Student: The target is a bacterial pyridoxamine 5'-phosphate oxidase N-terminal domain-containing protein.

Target sequence: MSDTQRDAFLDEVRVAVLVIERADKGPLCAPVWYRYADGAFQISMENDSAKAVLLRRAGRASLCVQDESIPYRYVTAEGPIEVEVIGGEVRHELVREMASRYLGDELGRQYADGYPPELEGGALVTLRPRRWRTEMY

Starting nanobody, numbered sequentially along the chain: DVQLQESGGGLVQAGGSLRLSCAASGSFSDYEAMGWWRQAPGKEREFVARIPESGRADLADSVKGRFTISIDSAENTLALQMNRLKPEDTAVYYCFAPGLAFYWGQGTQVTVSS

This is the structural model for those sequences.
């Protein structure tokens, strides 16, 4: 893919697989929602989740986005990870925006009601790609 | 295609207890968190409780100390134990499972009489 084709593919609403190394096991693979903006992937999660703990330990991750329909397409990215603690209104608005992207506005608002702004415990994960692999079959 | 099915609602006197259950067709380990909403007649749906994978529950202030949320991984069910019920707890209670998709049940009626 060209950089333009890659970015257009990533702008489509797709579930990514986040891949996180572990010391004594094969890597953790987790399907996630993402936002791609300003050359980075952003992913929301629980701050005390196994994903967040492993991401902090590793400081890096891989991510794969694919189209399972023929002709197959995929994008993989590898790079450093930052994990930022978020809560309150910041978390609520991020969750609402993400859920609206994947589920539409009405269901996205209802989804975000499960993350009331008075609650803490969110994390914003940022993956900045240093290496790409892309394919169009 | 994943369905959530609530059960355990009913009529109870004030001060009584009920236990709600939510069965899912998928694995609960696939969700970031699970929880309960409720909707009283003429009111908006409101948050009741949630429990993330870590097991650290969050409850609405109006139910803290009275309600307990738990997951039974062996039975693949989410539970809400409701104690010292009040008439203002009367509502339809919905299970929800935020994650890669949003799933919610059809609701179960809880009615608390004085």
């Amino acid at each position: 893919m060209s950089d333009t084709q890659r970015d257009a593919f990533l702008d489509e609403v797709r579930v990514a697989v986040l891949v996180i190394e572990r010391a004594d096991k094969g890597p953790l693979c987790a399907p996630v929602w993402y936002r791609y903006a300003d050359g980075a992937f952003q992913i929301s999660m629980e701050n005390d989740s196994a994903k967040a703990v492993l991401l902090r330990r590793a400081g890096r991750a891989s991510l794969c986005v694919q189209d399972e329909s023929i002709p197959y397409r995929y994008v993989t990215a590898e790079g450093p990870i930052e994990v930022e603690v978020i809560g309150g209104e910041v978390r609520h608005e991020l969750v609402r925006e993400m859920a609206s992207r994947y589920l539409g506005d009405e269901l996205g608002r209802q989804y975000a009601d499960g993350y009331p702004p008075e609650l803490e415990g969110g994390a914003l994960v940022t993956l900045r790609p240093r290496r790409w692999r892309t394919e169009m079959y | 295609d994943v369905q959530l099915q609530e059960s355990g609602g009913g009529l109870v006197q004030a001060g009584g207890s009920l236990r709600l259950s939510c069965a899912a067709s998928g694995s609960f380990s696939d969700y970031e968190a699970m929880g309960w909403w409720r909707q009283a007649p003429g009111k908006e749906r409101e948050f009741v409780a949630r429990i993330p994978e870590s097991g650290r529950a969050d409850l609405a202030d109006s139910v803290k100390g009275r309600f307990t949320i738990s997951i039974d991984s062996a039975e693949n069910t989410l539970a809400l134990q409701m104690n010292r019920l009040k008439p203002e707890d009367t509502a339809v209670y919905y299970c929800f499972a935020p994650g890669l998709a949003f799933y919610w049940g059809q609701g179960t009626q809880v009615t608390v009489s004085s």

Tutor: All structures and binding changes here come from computer predictions, not measurements.

Student: Phe102Leu in the nanobody's CDR3: keep or toss, going by predicted binding?

Tutor: Keep; predicted binding improves. Phenylalanine lies against the target's helical residues Leu103, Leu107, Gln110 and Tyr111, while leucine holds only Gln110 and Tyr111. A smaller, more flexible hydrophobic side chain may fit there more comfortably, despite covering less surface. This variant becomes the reference, the design we build on and compare against.

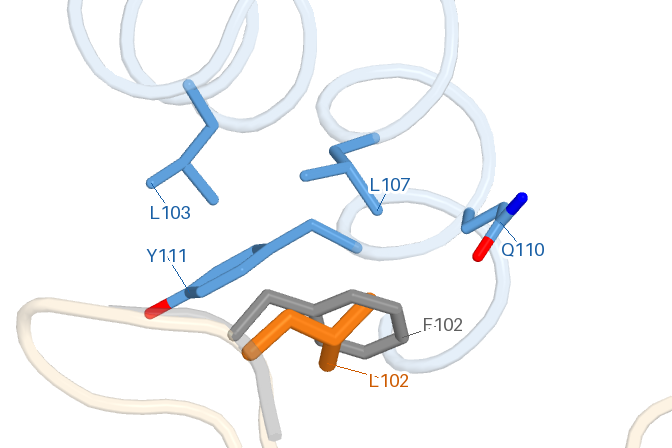
Phe102Leu beside the target's Leu103, Leu107, Gln110 and Tyr111, with the old side chain gray, the new one orange and target residues blue. The close-ups each come from a single predicted structure, whose polar contacts are dashed; some don't hold up in repeat predictions, and the text doesn't count them.

Student: Which better describes the Pro98Ile variant, also in CDR3: a stronger predicted binder than the reference, or a weaker one?

Tutor: A weaker one, so the reference stands. Both side chains rest against the target's Tyr111 and Tyr115, but the binder's Arg50 loses touch with the target's Leu119. Removing proline's constraint on the backbone may shift how the loop sits in this design.

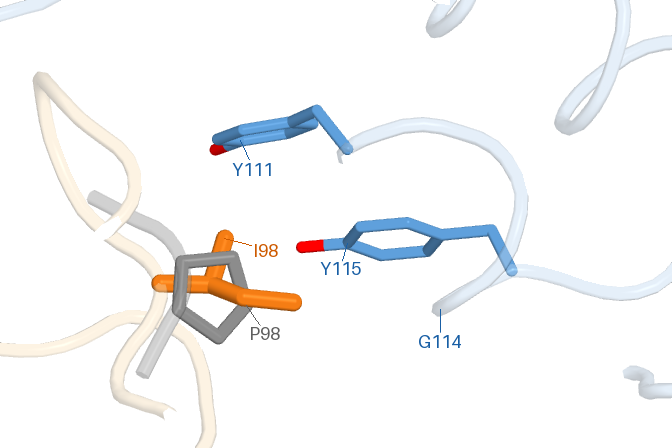
Pro98Ile with the target's Tyr111, Gly114 and Tyr115.

Student: Rank the CDR3 substitution Ala101Gly against the reference: which is predicted to bind more strongly?

Tutor: The reference, so alanine stays. Either residue only grazes the target's Trp33, Leu103 and Tyr111, which leaves the drop unexplained by contacts. Glycine's extra backbone freedom could make the loop's shape harder to hold.

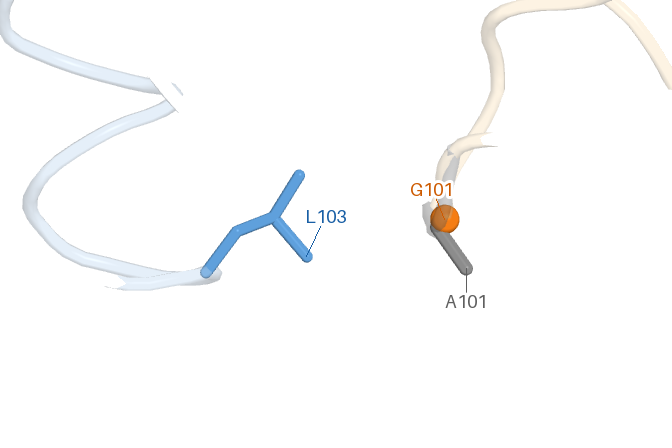
Ala101Gly near the target's Leu103.

Student: Might the Pro52Val variant, in CDR2, be expected to bind more poorly?

Tutor: No; it is predicted to bind better, and it becomes the reference. Like proline, valine sits against Glu46 on a target strand. Around it, the binder's Arg56 gains a salt bridge to Glu46, while its Arg50 gives up a hydrogen bond to the backbone of the target's Gly114. Valine may let CDR2 present more positive charge to that acidic side chain.

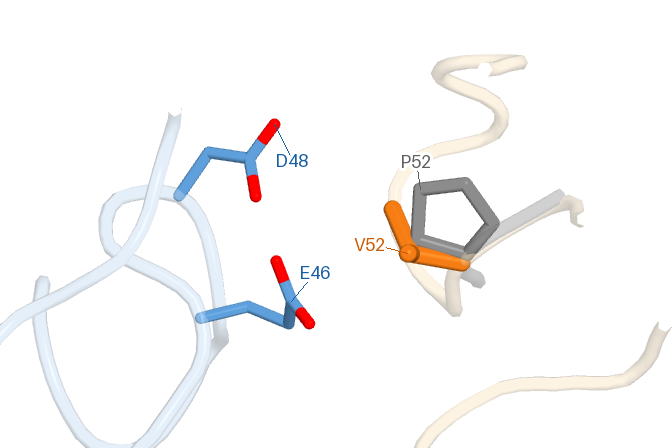
Pro52Val with the target's Glu46 and Asp48.

Student: Consider Phe96Met, at the base of CDR3. Does it raise, lower, or preserve predicted binding?

Tutor: It lowers it, so phenylalanine stays. The ring lies against the target's Gly114, whereas methionine finds no lasting contact. The binder's Trp37 picks up Gly114 but loses Gln110, its Phe47 loses Gly114, and its Arg50 loses Tyr115. Glycine leaves the helix backbone exposed, and a flat, rigid ring probably covers that surface better than a flexible chain.

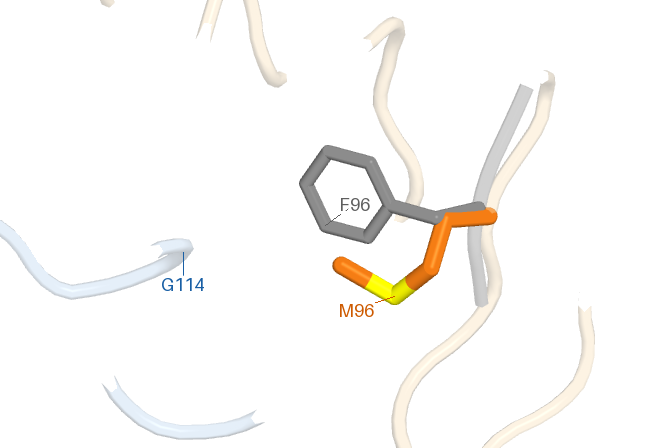
Phe96Met beside the target's Gly114.

Student: Met34Val in CDR1: do the predictions say keep or toss?

Tutor: Keep; modelled binding improves, and this is the new reference. Neither residue makes steady contact with the target, so the effect is presumably indirect. The binder's Glu32 gains a hydrogen bond to the target's Ser49, and its Trp104 moves from the target's Leu107 to Gln110. Position 34 usually points into a nanobody's core, where valine could alter the support beneath the loops.

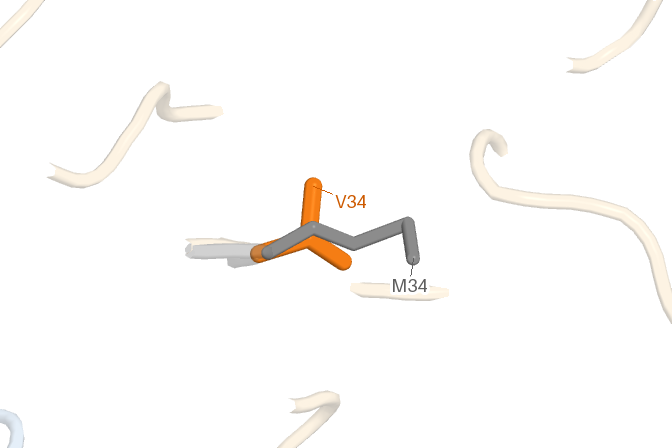
Met34Val, with no target residue close enough to be drawn.

Student: With Val52 and Val34 now in place, is Pro98Ile predicted to give a stronger binder than the reference, or a weaker one?

Tutor: A stronger one, and it takes over as the reference. Isoleucine again keeps proline's contacts with the target's Tyr111 and Tyr115. This time the binder's Glu32 leaves the target's Met45 and Glu46 to hydrogen-bond with Tyr115, and its Arg50 regains the bond to the Gly114 backbone. A backbone hydrogen bond also links the binder's Asp61 to the target's Glu118. The same substitution lost earlier, so its value seems to depend on the valines, though we cannot tell which matters.

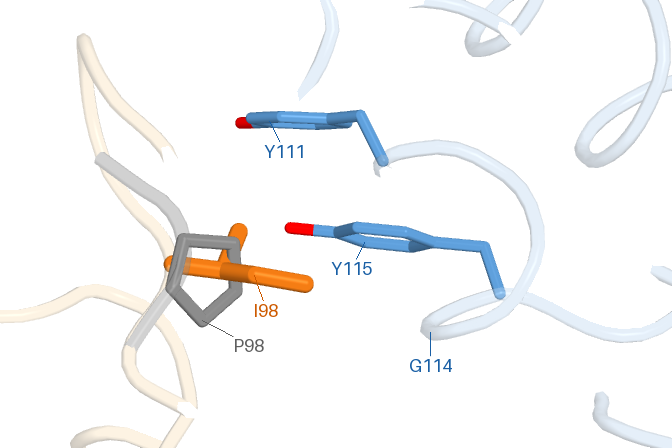
Pro98Ile in the design carrying Val34 and Val52, with the target's Tyr111, Gly114 and Tyr115.

Student: How does Tyr31Phe, in CDR1, rank against the reference in predicted binding?

Tutor: They look equivalent, so the reference is unchanged. Neither ring stays in contact with the target, and the tyrosine hydroxyl seems to add little.

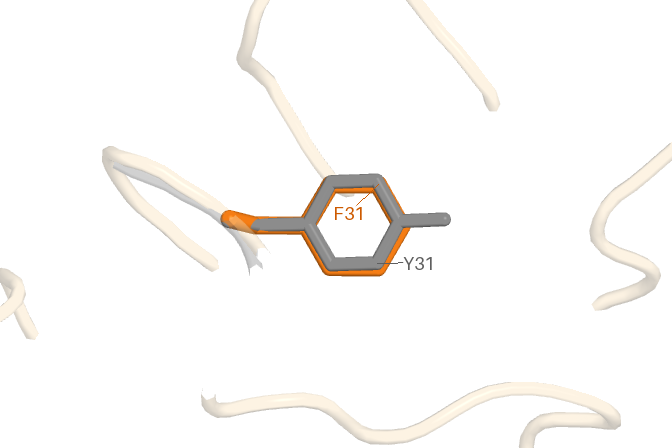
Tyr31Phe, with no target residue within drawing range.

Student: Would you expect poorer binding from Glu32Asp, next door in CDR1?

Tutor: No; predicted binding is similar, and we stay with glutamate. It hydrogen-bonds to the target's Tyr115, whereas the shorter aspartate only brushes Lys51, Tyr111 and Tyr115. That bond appears dispensable, which cautions against crediting it for the gain from Ile98.

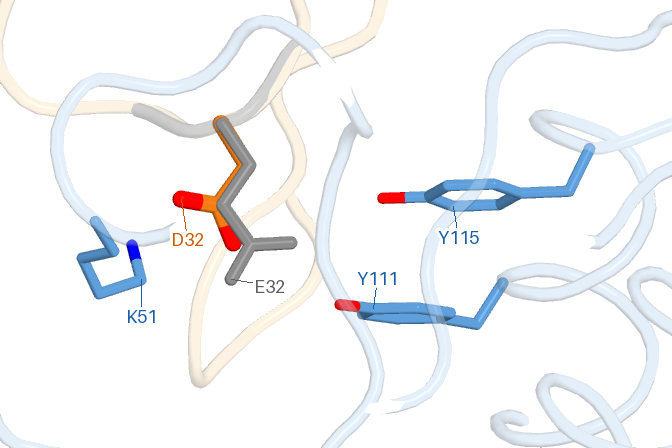
Glu32Asp with the target's Lys51, Tyr111 and Tyr115.

Student: Take Leu100Val in CDR3. Does predicted binding rise, fall, or hold?

Tutor: It falls sharply, so leucine remains. Leucine reaches across the target's Pro31, Val32 and Trp33, while valine touches only Pro31. Both are hydrophobic, but valine is shorter and branches nearer the backbone, so it probably cannot fill this nonpolar patch.

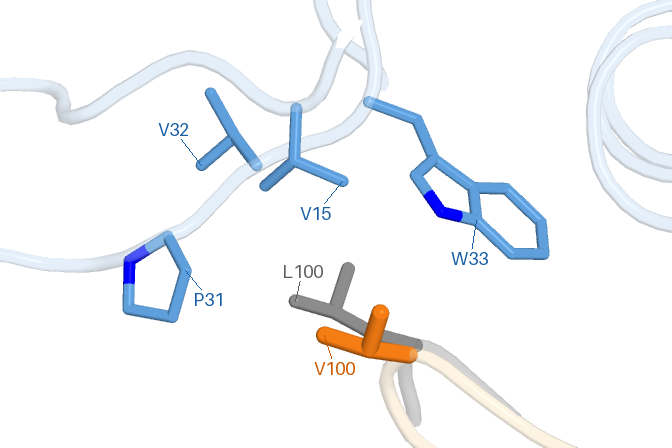
Leu100Val with the target's Val15, Pro31, Val32 and Trp33.

Student: Arg50Tyr in CDR2: keep or toss, as far as predicted binding goes?

Tutor: Toss; predicted binding is far worse. Arginine forms a salt bridge with the target's Glu46, hydrogen-bonds to the Gly114 backbone and lies along Tyr115 and Leu119, all despite the like charge of the target's nearby Arg91. With tyrosine, the nanobody cannot be placed reliably, so there are no trustworthy new contacts to describe. A neutral ring presumably cannot replace a long chain with a charged tip.

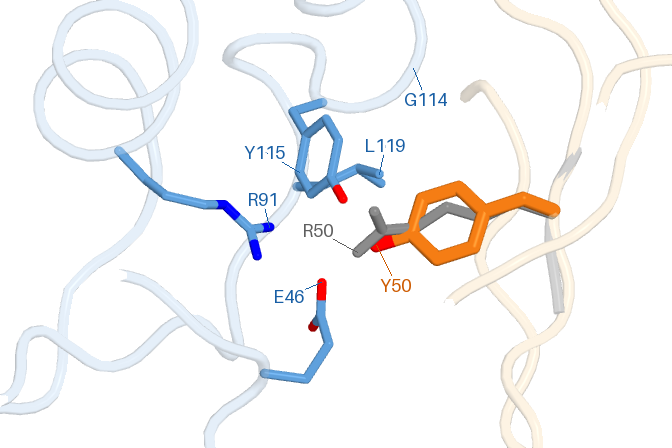
Arg50Tyr laid onto the earlier design's pose, with the target's Glu46, Arg91, Gly114, Tyr115 and Leu119.

Student: Is the CDR3 variant Ala101Leu modelled as a stronger binder than the reference, or a weaker one?

Tutor: A weaker one, so we retain alanine. It skims the target's Tyr111, and leucine adds only a glancing touch on Leu103. Meanwhile the binder's Arg50 loses Tyr115, and its Asp61 loses both the backbone bond to the target's Glu118 and the like-charge encounter with it. Since glycine also fared worse, alanine may be the size that steadies this loop without displacing its neighbours.

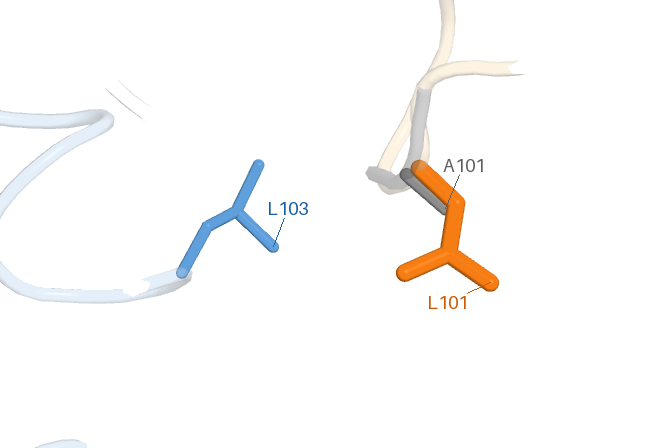
Ala101Leu near the target's Leu103.

Student: Between Leu102Pro, also in CDR3, and the reference, which should bind more strongly?

Tutor: The reference, by a wide predicted margin, so it stays. Proline keeps leucine's contacts with the target's Gln110 and Tyr111 and adds Leu107. Elsewhere the binder's Phe96 and Ile98 meet the target's Gly114, and its Trp37 bonds to the Asp113 backbone. However, its Trp37 and Arg45 lose the target's Gln110, and its Phe47 loses Gly114. Proline may bend CDR3 and unseat the framework from the helix. As with phenylalanine here, touching more of that helix does not mean a better prediction.

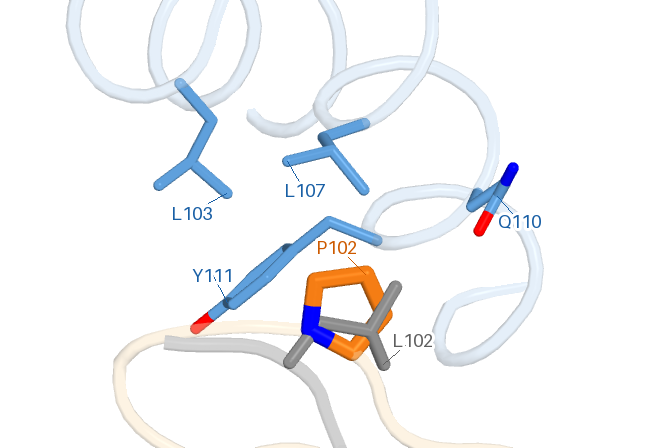
Leu102Pro with the target's Leu103, Leu107, Gln110 and Tyr111.

Student: Might Arg50Gly, in CDR2, be expected to weaken binding?

Tutor: Yes, much poorer binding is expected, and arginine stays. Glycine keeps none of its interactions with the target's Glu46, Gly114, Tyr115 or Leu119, and the nanobody shifts position. The binder's Glu53 gains a salt bridge to the target's Lys51, and its Arg56 moves against Leu119, close to the positive Arg91. Its Arg45 loses the target's Gln110 and a salt bridge to Asp113, and its Glu32 loses Tyr115. Taken with the tyrosine result, this suggests that Arg50 anchors the whole arrangement.

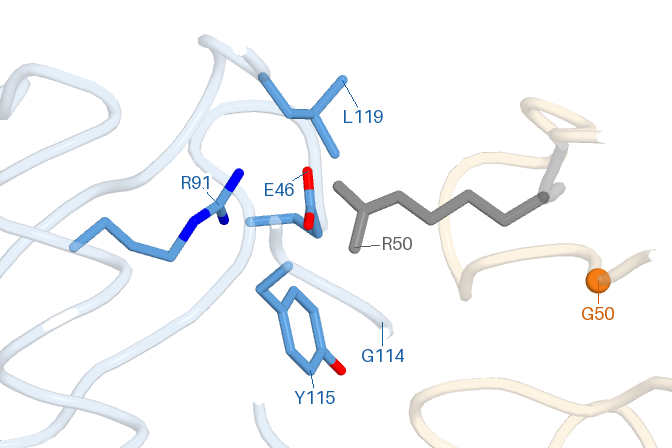
Arg50Gly with the target's Glu46, Arg91, Gly114, Tyr115 and Leu119.

Student: Consider Val52Phe in CDR2. Is it predicted to raise, lower, or preserve binding?

Tutor: To lower it greatly, so valine stays. Phenylalanine still touches the target's Glu46, but the binder's Arg50 loses its salt bridge to that residue and its contact with Leu119. The binder's Ser54 also stops resting against the target's Asp48. The bulky ring probably pries CDR2 away from this acidic patch, where compact valine fits.

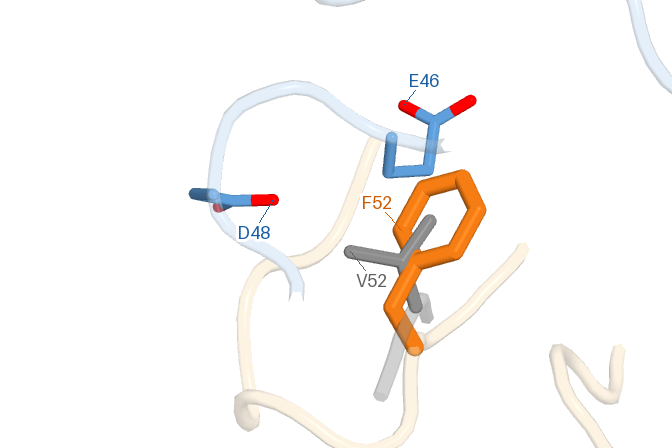
Val52Phe with the target's Glu46 and Asp48.

Student: Which design comes out best overall?

Tutor: The one carrying Met34Val, Pro52Val, Pro98Ile and Phe102Leu. It is predicted to bind far better than the start, with a confidently modelled interface.

Its sequence: DVQLQESGGGLVQAGGSLRLSCAASGSFSDYEAVGWWRQAPGKEREFVARIVESGRADLADSVKGRFTISIDSAENTLALQMNRLKPEDTAVYYCFAIGLALYWGQGTQVTVSS

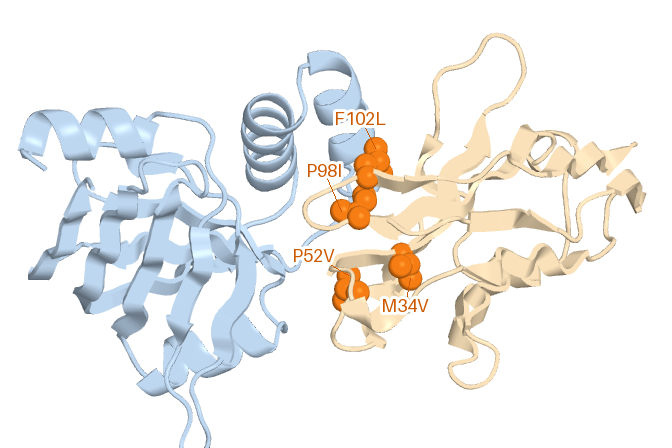
The whole final complex, with the target pale blue, the binder pale orange and the side chains that differ from the start as orange spheres.

Student: So what does this target want from a binder?

Tutor: The predictions favor positive charge facing the target's acidic Glu46 and Asp48. The binder's Arg50 pairs with Glu46 and its Arg56 with both, with a compact valine at 52 between them.

In CDR3 they favor hydrophobic side chains of the right shape: Leu100 reaching the target's Pro31, Val32 and Trp33, Leu102 against Gln110 and Tyr111, and Ile98 against Tyr111 and Tyr115, the last only with the valines at 34 and 52 already present. Phenylalanine at 96 and alanine at 101 are also preferred, perhaps as support. The framework's Trp37, Arg45, Phe47 and Trp104 cover the target from Leu107 to Leu119, though none was varied. Binder positions 31 and 32 tolerate the conservative changes tried.

Above all, the predictions argue against replacing Arg50, shortening Leu100, putting a bulky ring at 52 or placing proline at 102.